# Side-chain recognition between an antibody Fv and a Trp-rich protein

The target is a bacterial TIGR02450 family Trp-rich protein.

Target sequence: MAKKKQKFPYLVGSKWTAQQKVDGWRHFVVVNRKNEGKWLFAEMVAACDPNVRFWLNAKLLKDRSQWQAGWQSLKDLAELNELATGEY

Starting Fv, with heavy and light chains each numbered sequentially: VH: EVQLVQSGAEVKKPGESLKISCKGSGYNFDDYDIGWVRQMPGKGLEWMGIIFPIVSITRYSPSFQGQVTISADKSITTAYLQWSSLKASDTAMYYCARLDMNTGESYWGQGTLVTVSS VL: DIVMTQTPLSSPVTLGQPASISCRSSQSLYPNELLNLLSWLQQRPGQPPRLLIYDASNRFSGVPDRFSGSGAGTDFTLKISRVEAEDVGVYYCMQIKDLPATFGGGTKVEIK

In silico complex, binder last:
Amino acid sequence: MAKKKQKFPYLVGSKWTAQQKVDGWRHFVVVNRKNEGKWLFAEMVAACDPNVRFWLNAKLLKDRSQWQAGWQSLKDLAELNELATGEY
Amino acid sequence: EVQLVQSGAEVKKPGESLKISCKGSGYNFDDYDIGWVRQMPGKGLEWMGIIFPIVSITRYSPSFQGQVTISADKSITTAYLQWSSLKASDTAMYYCARLDMNTGESYWGQGTLVTVSS
Amino acid sequence: DIVMTQTPLSSPVTLGQPASISCRSSQSLYPNELLNLLSWLQQRPGQPPRLLIYDASNRFSGVPDRFSGSGAGTDFTLKISRVEAEDVGVYYCMQIKDLPATFGGGTKVEIK
């Protein structure tokens, strides 16, 4: 069974769900970006608490074990994770 | 159905203030962003800026930084574009667009014609 | 700012014949596995812009299949396989990869 590749949305304005809560929240929006050397960083802000914010290496957003594109419910997140593993 | 309905045409004099609106409906306002675009008579499209309503953060094109204010009121699902002192060169059609920054999809309002003349 | 250069400026086309519009960006819009955040918009005379193509090649809902987009990186193309009278208008490419978003200068499609 062919694995379906998740396209990486462009960074600023993109919305993400953390696979594990980060500082109590799962839903984040990218509000800024910066380049440092060859690396691209994203400024992540929690959707429901703008005081929860941090810079994240954007490469980590490609890691499906940590982040899923879009603001997903827990149900939808579980379904997307099953599709992404491609087991069997 | 996703709709963006903008406020009606405006005829103003130089130096007057103005606030035009873009009301979104048919979707969850917090899930998407609102961009503003200027089209001067007979010209192409120019990006003015974007607001991320969930966090109330705005980003302006350098050409428009300090020239306009973009804001939103989530309780009435409305974004705004505002001038404190209009110039004749502000005469243009102004569009709002709802942007899905994860997919690149967009929906466009019908436009608001602003005419500034003495 | 990413500069979008659009050609031709005007494309007079015989009804039923193809049209092809080119857009070139000053920087790559598709580094690695990122979406090509390149859109094609249509603006019919006296109307607001409407989305035709997003992510370089995806047709938006309700857009006829005679419209197709292709390209990646810096070079993008919008094709209309058989131009109809309702296709008259100005076409813009738009990038939102890097803010501020930027547009091509527009291509006027008209029936000759």

Every structure and outcome here reflects a computational prediction of the interface, not a laboratory measurement.

## 1. Heavy Gly104His

Heavy Gly104His is predicted to strengthen binding, and this candidate becomes the incumbent. The starting Fv cannot be placed reliably on the target, so it offers no contacts for comparison. The new CDR-H3 histidine rests against target Pro9 and Tyr10 and hydrogen-bonds to the Tyr10 backbone, plausibly anchoring a loop that glycine has no side chain to hold.

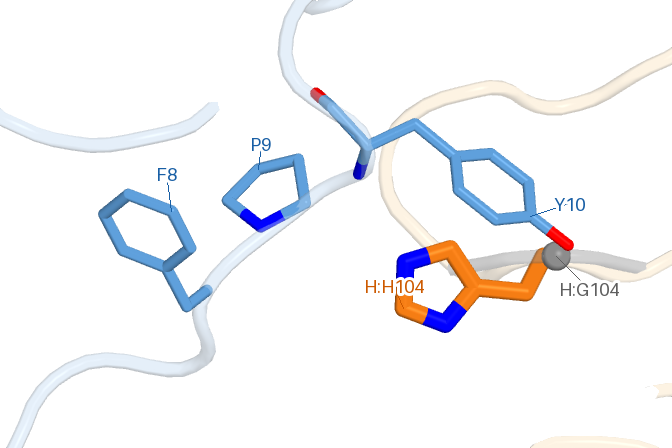
Heavy Gly104His beside target Phe8, Pro9 and Tyr10, with the old side chain gray, the new one orange and target residues blue. These views use one predicted model apiece and draw its polar contacts as dashes; only those that persist from model to model count as bonds in the text.

## 2. Heavy Ile54Val + light Leu34Glu + Leu37Val + Asn58Asp

The calculation favors these edits, and all are carried forward. In CDR-L2, light Asp58 forms a salt bridge with target Lys7, where asparagine had no lasting partner. The smaller valines preserve existing contacts, heavy Val54 with target Ala47 and Trp71 and light Val37 with target Tyr10, while light Glu34 largely releases target Phe8. Charge pairing may contribute, but no edit is isolated.

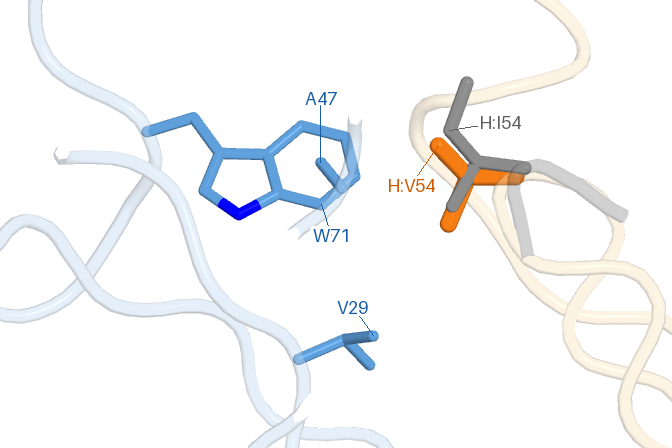
Heavy Ile54Val beside target Val29, Ala47 and Trp71.

## 3. Heavy His104Gly + light Ile96Leu

This pair is predicted to weaken binding, so the incumbent stays. Heavy Gly104 loses the histidine's hydrogen bonds to the backbone of target Phe8 and Tyr10 and only grazes Tyr10. Light Leu96 meets that tyrosine just as isoleucine does, making the missing histidine the likelier cause.

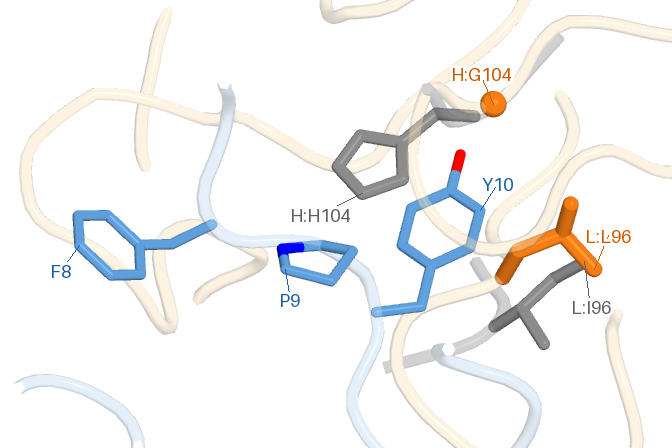
Heavy His104Gly and light Ile96Leu near target Phe8, Pro9 and Tyr10.

## 4. Heavy Asp31Tyr + Arg59Lys

The combination is predicted to be beneficial and becomes the incumbent. In CDR-H1, heavy Tyr31 lies against target Trp71, which aspartate scarcely reached. Heavy Lys59 repeats arginine's hydrogen bonds to target Asn32 and the Val31 backbone. The added aromatic contact is a plausible explanation, although the edits are tested together.

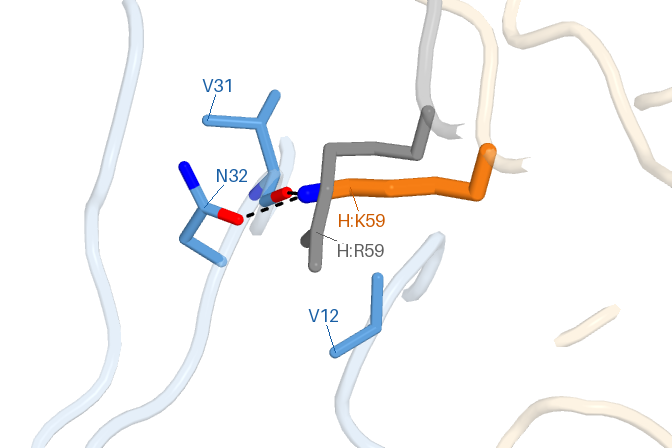
Heavy Arg59Lys beside target Val12, Val31 and Asn32.

## 5. Heavy Asp30Gly + Tyr32Phe + Lys59Asp + light Glu34Ile

This candidate is disfavored by the calculation and set aside. Heavy Asp59, shorter than lysine and unable to donate a side-chain hydrogen bond, loses target Val31 and Asn32. Light Ile34 gives up the incumbent's salt bridge to target Lys5. Heavy positions 30 and 32 are marginal before and after, so the lost polar links probably matter more.

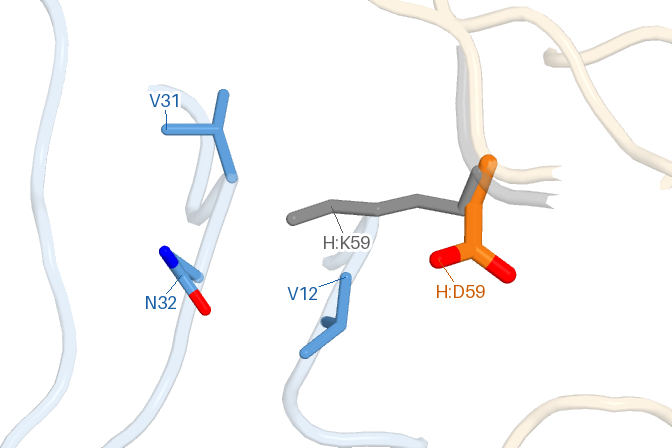
Heavy Lys59Asp beside target Val12, Val31 and Asn32.

## 6. Light Glu33Asp + Asp58Asn + Ile96Leu + Lys97Arg

Together these edits are predicted to be neutral, and the incumbent is retained. Light Asn58 forfeits salt bridges to target Lys4 and Lys7, and light Asp55 also loses Lys7. Light Asp33 and Leu96 withdraw from target Phe8 and Tyr10, respectively. Light Arg97 gains a hydrogen bond to Tyr10 but approaches the like-charged target Arg33. The contacts do not explain why these losses cost so little.

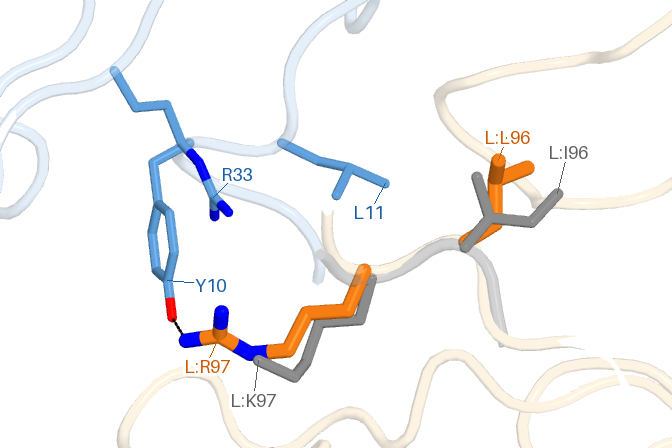
Light Lys97Arg and Ile96Leu near target Tyr10, Leu11 and Arg33.

## 7. Heavy Val54Ile + Asn102Trp + light Asn32Asp + Leu35Glu

This set is predicted to weaken binding greatly and is dropped. No reliable binding geometry remains. In the incumbent, heavy Asn102 fits against target Pro9, Ser14 and Lys15, where tryptophan may be too bulky. Heavy Val54 touches target Ala47 and Trp71, light Asn32 target Lys62, and light Leu35 target Lys7, so any of the edits could contribute.

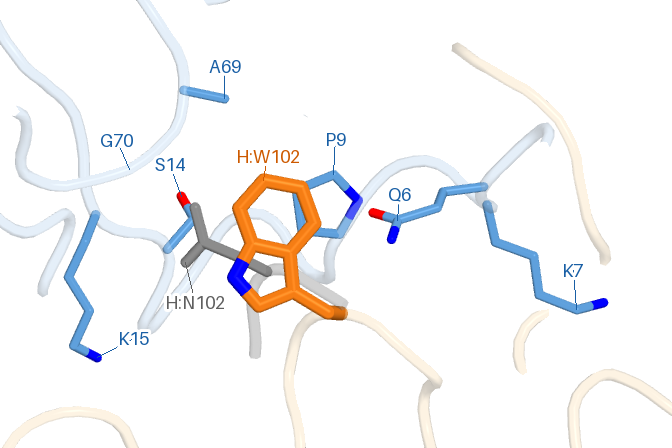
Heavy Asn102Trp with target Pro9, Ser14, Lys15 and their neighbors.

## 8. Heavy Asn102Tyr

Heavy Asn102Tyr alone is strongly disfavored by the calculation and is not kept. Asparagine hydrogen-bonds to the backbone of target Lys15 while nestling against Pro9 and Ser14; tyrosine retains only Pro9. Contacts shift elsewhere too, with heavy Lys59 losing its hydrogen bonds. This CDR-H3 site appears to need a compact polar group that can meet the target strand's backbone.

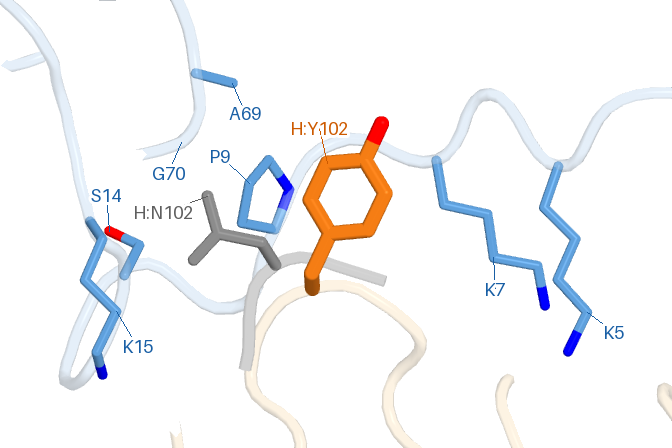
Heavy Asn102Tyr with target Pro9, Ser14, Lys15 and their neighbors.

## 9. Light Pro31Glu

Light Pro31Glu is predicted to strengthen binding and joins the incumbent. Proline has no persistent target contact, whereas glutamate reaches from CDR-L1 to form a salt bridge with target Arg33, the likeliest source of the gain. Heavy Tyr31 also engages target Lys15 and Gly70, although heavy Lys59 releases target Asn32 and light Leu35 releases target Lys7.

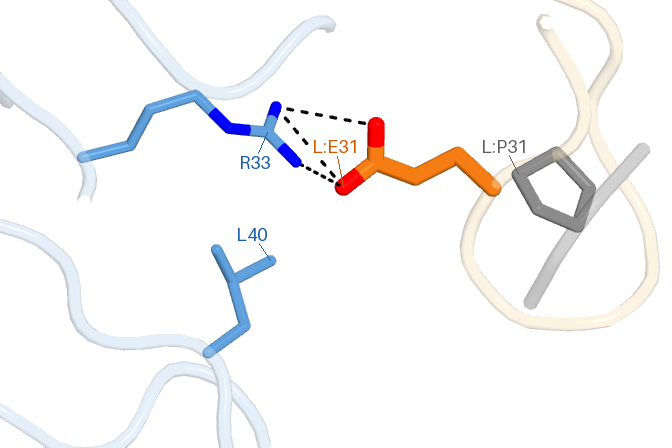
Light Pro31Glu beside target Arg33 and Leu40.

## 10. Heavy Phe52Lys + Asn102His + light Glu31Lys + Leu99Tyr

These edits are predicted to be severely deleterious and are discarded. The complex is too uncertain to read, but the incumbent suggests several causes. One lysine replaces heavy Phe52 against nonpolar target Gly13 and Val31, and another reverses the charge facing target Arg33. Heavy Asn102 is replaced, and the light-chain partner of target Val12 grows bulkier.

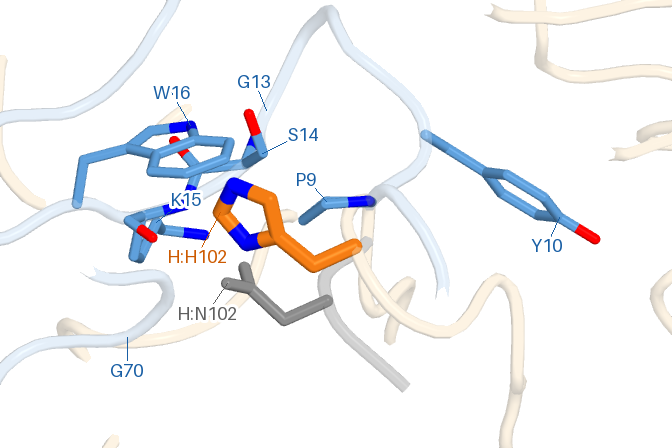
Heavy Asn102His, superimposed on the incumbent's pose, near target Pro9, Ser14 and Lys15.

## 11. Heavy Tyr31Ile + Phe52Met

The calculation disfavors this pair, leaving the incumbent in place. Heavy Ile31 keeps its backbone hydrogen bond to target Lys15 and its contact with Trp71, but no longer lies against Lys15 and Gly70. Heavy Met52 still meets target Gly13 and Val31. Flat aromatic rings may cover these surfaces better, though the two effects cannot be separated.

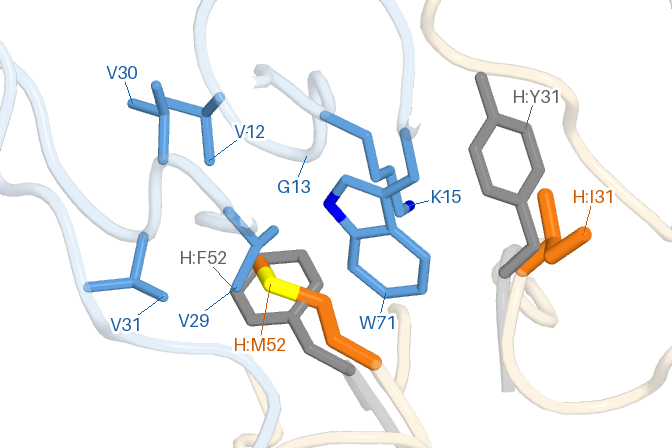
Heavy Phe52Met and Tyr31Ile near target Gly13, Lys15, Val31 and Trp71.

## 12. Heavy Tyr31Asp + light Leu35Tyr

Weaker binding is predicted for this candidate, and neither edit is adopted. Where light Leu35 touches only target Tyr10, tyrosine adds Lys7 and Phe8 and hydrogen-bonds to the backbone of Phe8 and Pro9. Heavy Asp31, however, keeps only its backbone bond to target Lys15. The lost packing against Lys15, Gly70 and Trp71 seems to outweigh the new light-chain contacts.

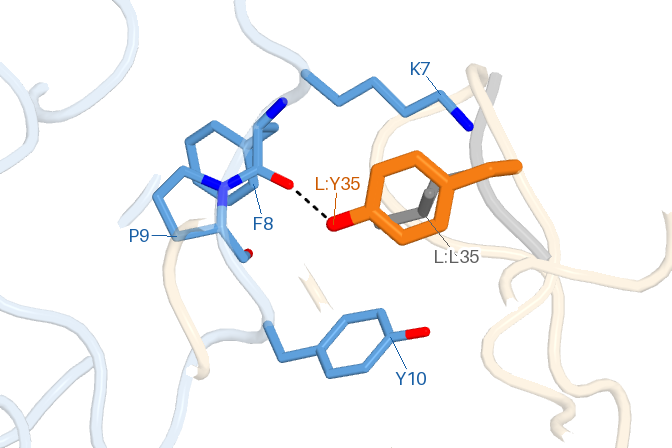
Light Leu35Tyr beside target Lys7, Phe8, Pro9 and Tyr10.

## 13. Heavy Asn102Leu + light Asn32Asp

The pair is predicted to weaken binding sharply, so the incumbent stands. Heavy Leu102 resembles asparagine in size but cannot make its hydrogen bond to the target Lys15 backbone, and it touches only Pro9. Light Asp32 trades packing against target Phe8 and Lys62 for a Lys62 salt bridge. Alongside candidate 8, this suggests that modest size alone does not satisfy heavy position 102.

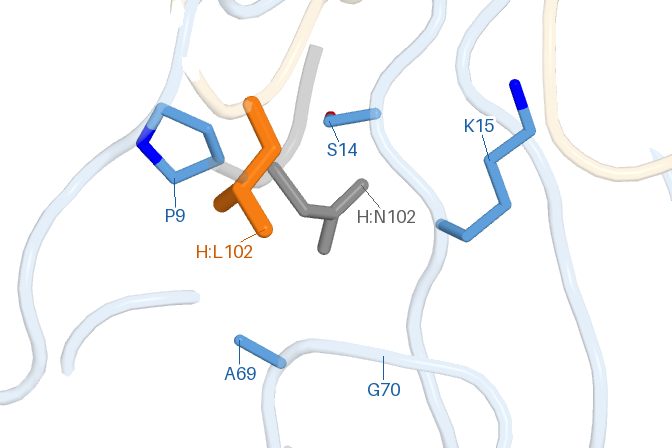
Heavy Asn102Leu near target Pro9, Ser14 and Lys15.

## 14. Heavy Ile57Asp + Met101Val

This candidate is heavily disfavored by the calculation and goes no further. In CDR-H2, heavy Asp57 gains a salt bridge to target Arg53 but loses Val45. Heavy Val101 preserves the main-chain hydrogen bond with target Tyr10 yet falls short of Ser14. Elsewhere, heavy Lys59 pairs with target Glu43, while heavy Asp33 loses target Lys15. The new charge pairs apparently cannot offset the losses.

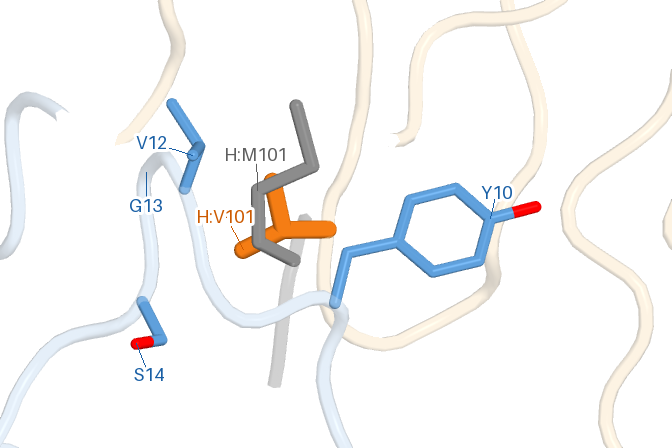
Heavy Met101Val beside target Tyr10, Val12, Gly13 and Ser14.

## 15. Heavy Tyr31Val + Met101Tyr + light Val37Tyr + Ile96Phe

The combination is predicted to be strongly deleterious and is rejected. Heavy Val31 loses packing against target Lys15 and Gly70, and heavy Tyr101 exchanges target Ser14 for Val12. Light Tyr37 and Phe96 both keep target Tyr10, with Tyr37 adding a hydrogen bond to the Pro9 backbone. The new rings may crowd Tyr10, but the contacts alone do not account for so large a decline.

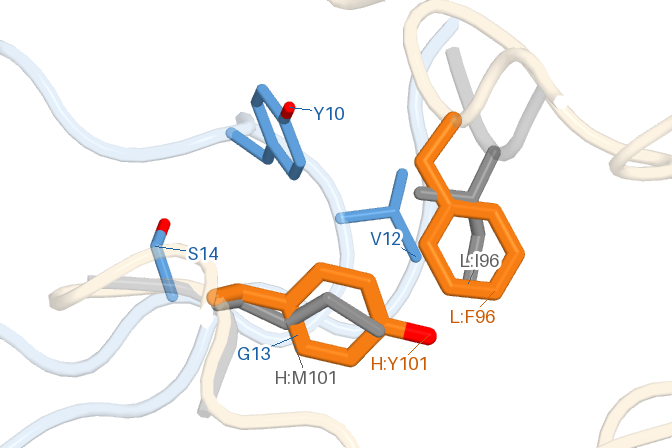
Heavy Met101Tyr and light Ile96Phe near target Tyr10, Val12, Gly13 and Ser14.

## 16. Heavy Lys59Arg + Asn102Leu + light Asn32Asp + Ile96Leu

Much weaker binding is predicted for this set, and the incumbent remains. Heavy Leu102 again holds only target Pro9. Heavy Arg59 adds a hydrogen bond to target Asn32, light Asp32 pairs with target Lys5 and Lys62, and light Leu96 keeps target Tyr10. None of this appears to compensate for removing heavy Asn102.

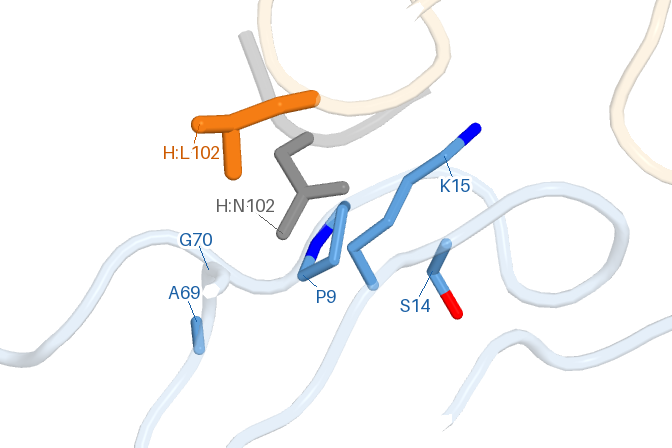
Heavy Asn102Leu with target Pro9, Ser14, Lys15, Ala69 and Gly70.

## What the target asks of a binder

Candidate 9 is the best overall, with a confidently modelled interface and far stronger predicted binding than the start. It carries heavy Asp31Tyr + Ile54Val + Arg59Lys + Gly104His and light Pro31Glu + Leu34Glu + Leu37Val + Asn58Asp.

Final sequence: VH: EVQLVQSGAEVKKPGESLKISCKGSGYNFDYYDIGWVRQMPGKGLEWMGIIFPVVSITKYSPSFQGQVTISADKSITTAYLQWSSLKASDTAMYYCARLDMNTHESYWGQGTLVTVSS VL: DIVMTQTPLSSPVTLGQPASISCRSSQSLYENEELNVLSWLQQRPGQPPRLLIYDASDRFSGVPDRFSGSGAGTDFTLKISRVEAEDVGVYYCMQIKDLPATFGGGTKVEIK

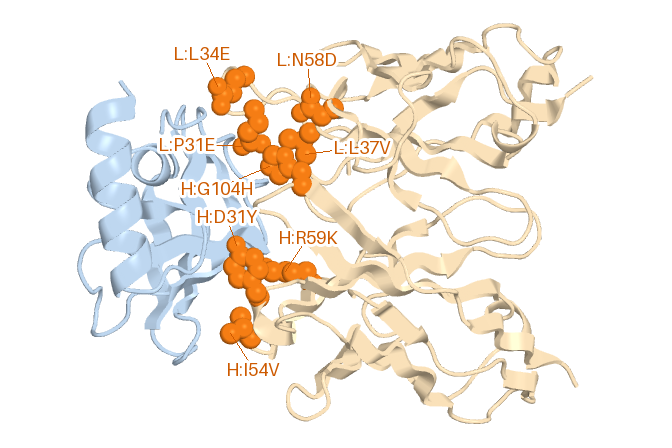
The whole complex, with the target pale blue, the binder pale orange and side chains that differ from the start as orange spheres.

The predictions favor a CDR-H3 that hydrogen-bonds to the target backbone: heavy His104 at Phe8 and Tyr10, and heavy Asn102 at Lys15. They also favor an acid at light position 31, opposite target Arg33. Single edits support each of these preferences.

Grouped edits suggest an aromatic ring at heavy position 31 against target Trp71, and a long, flexible heavy Met101 spanning target Tyr10 to Ser14. Nonpolar heavy Phe52, Val54, Val55 and Ile57 cover the patch around target Val31, Val45 and Ala47, while lysine or arginine at heavy position 59 donates a hydrogen bond to the Val31 backbone. Aliphatic light Val37 and Ile96 flank target Tyr10. Light Asp55 and Asp58 complement target Lys7, though one candidate loses those bridges without a net penalty.

The predictions argue against bulky or nonpolar replacements for heavy Asn102 and, less certainly, against charges in the nonpolar CDR-H2 patch, an acid at heavy position 59, or several new rings around target Tyr10. They favor preserving backbone hydrogen bonds and close packing over adding salt bridges at their expense.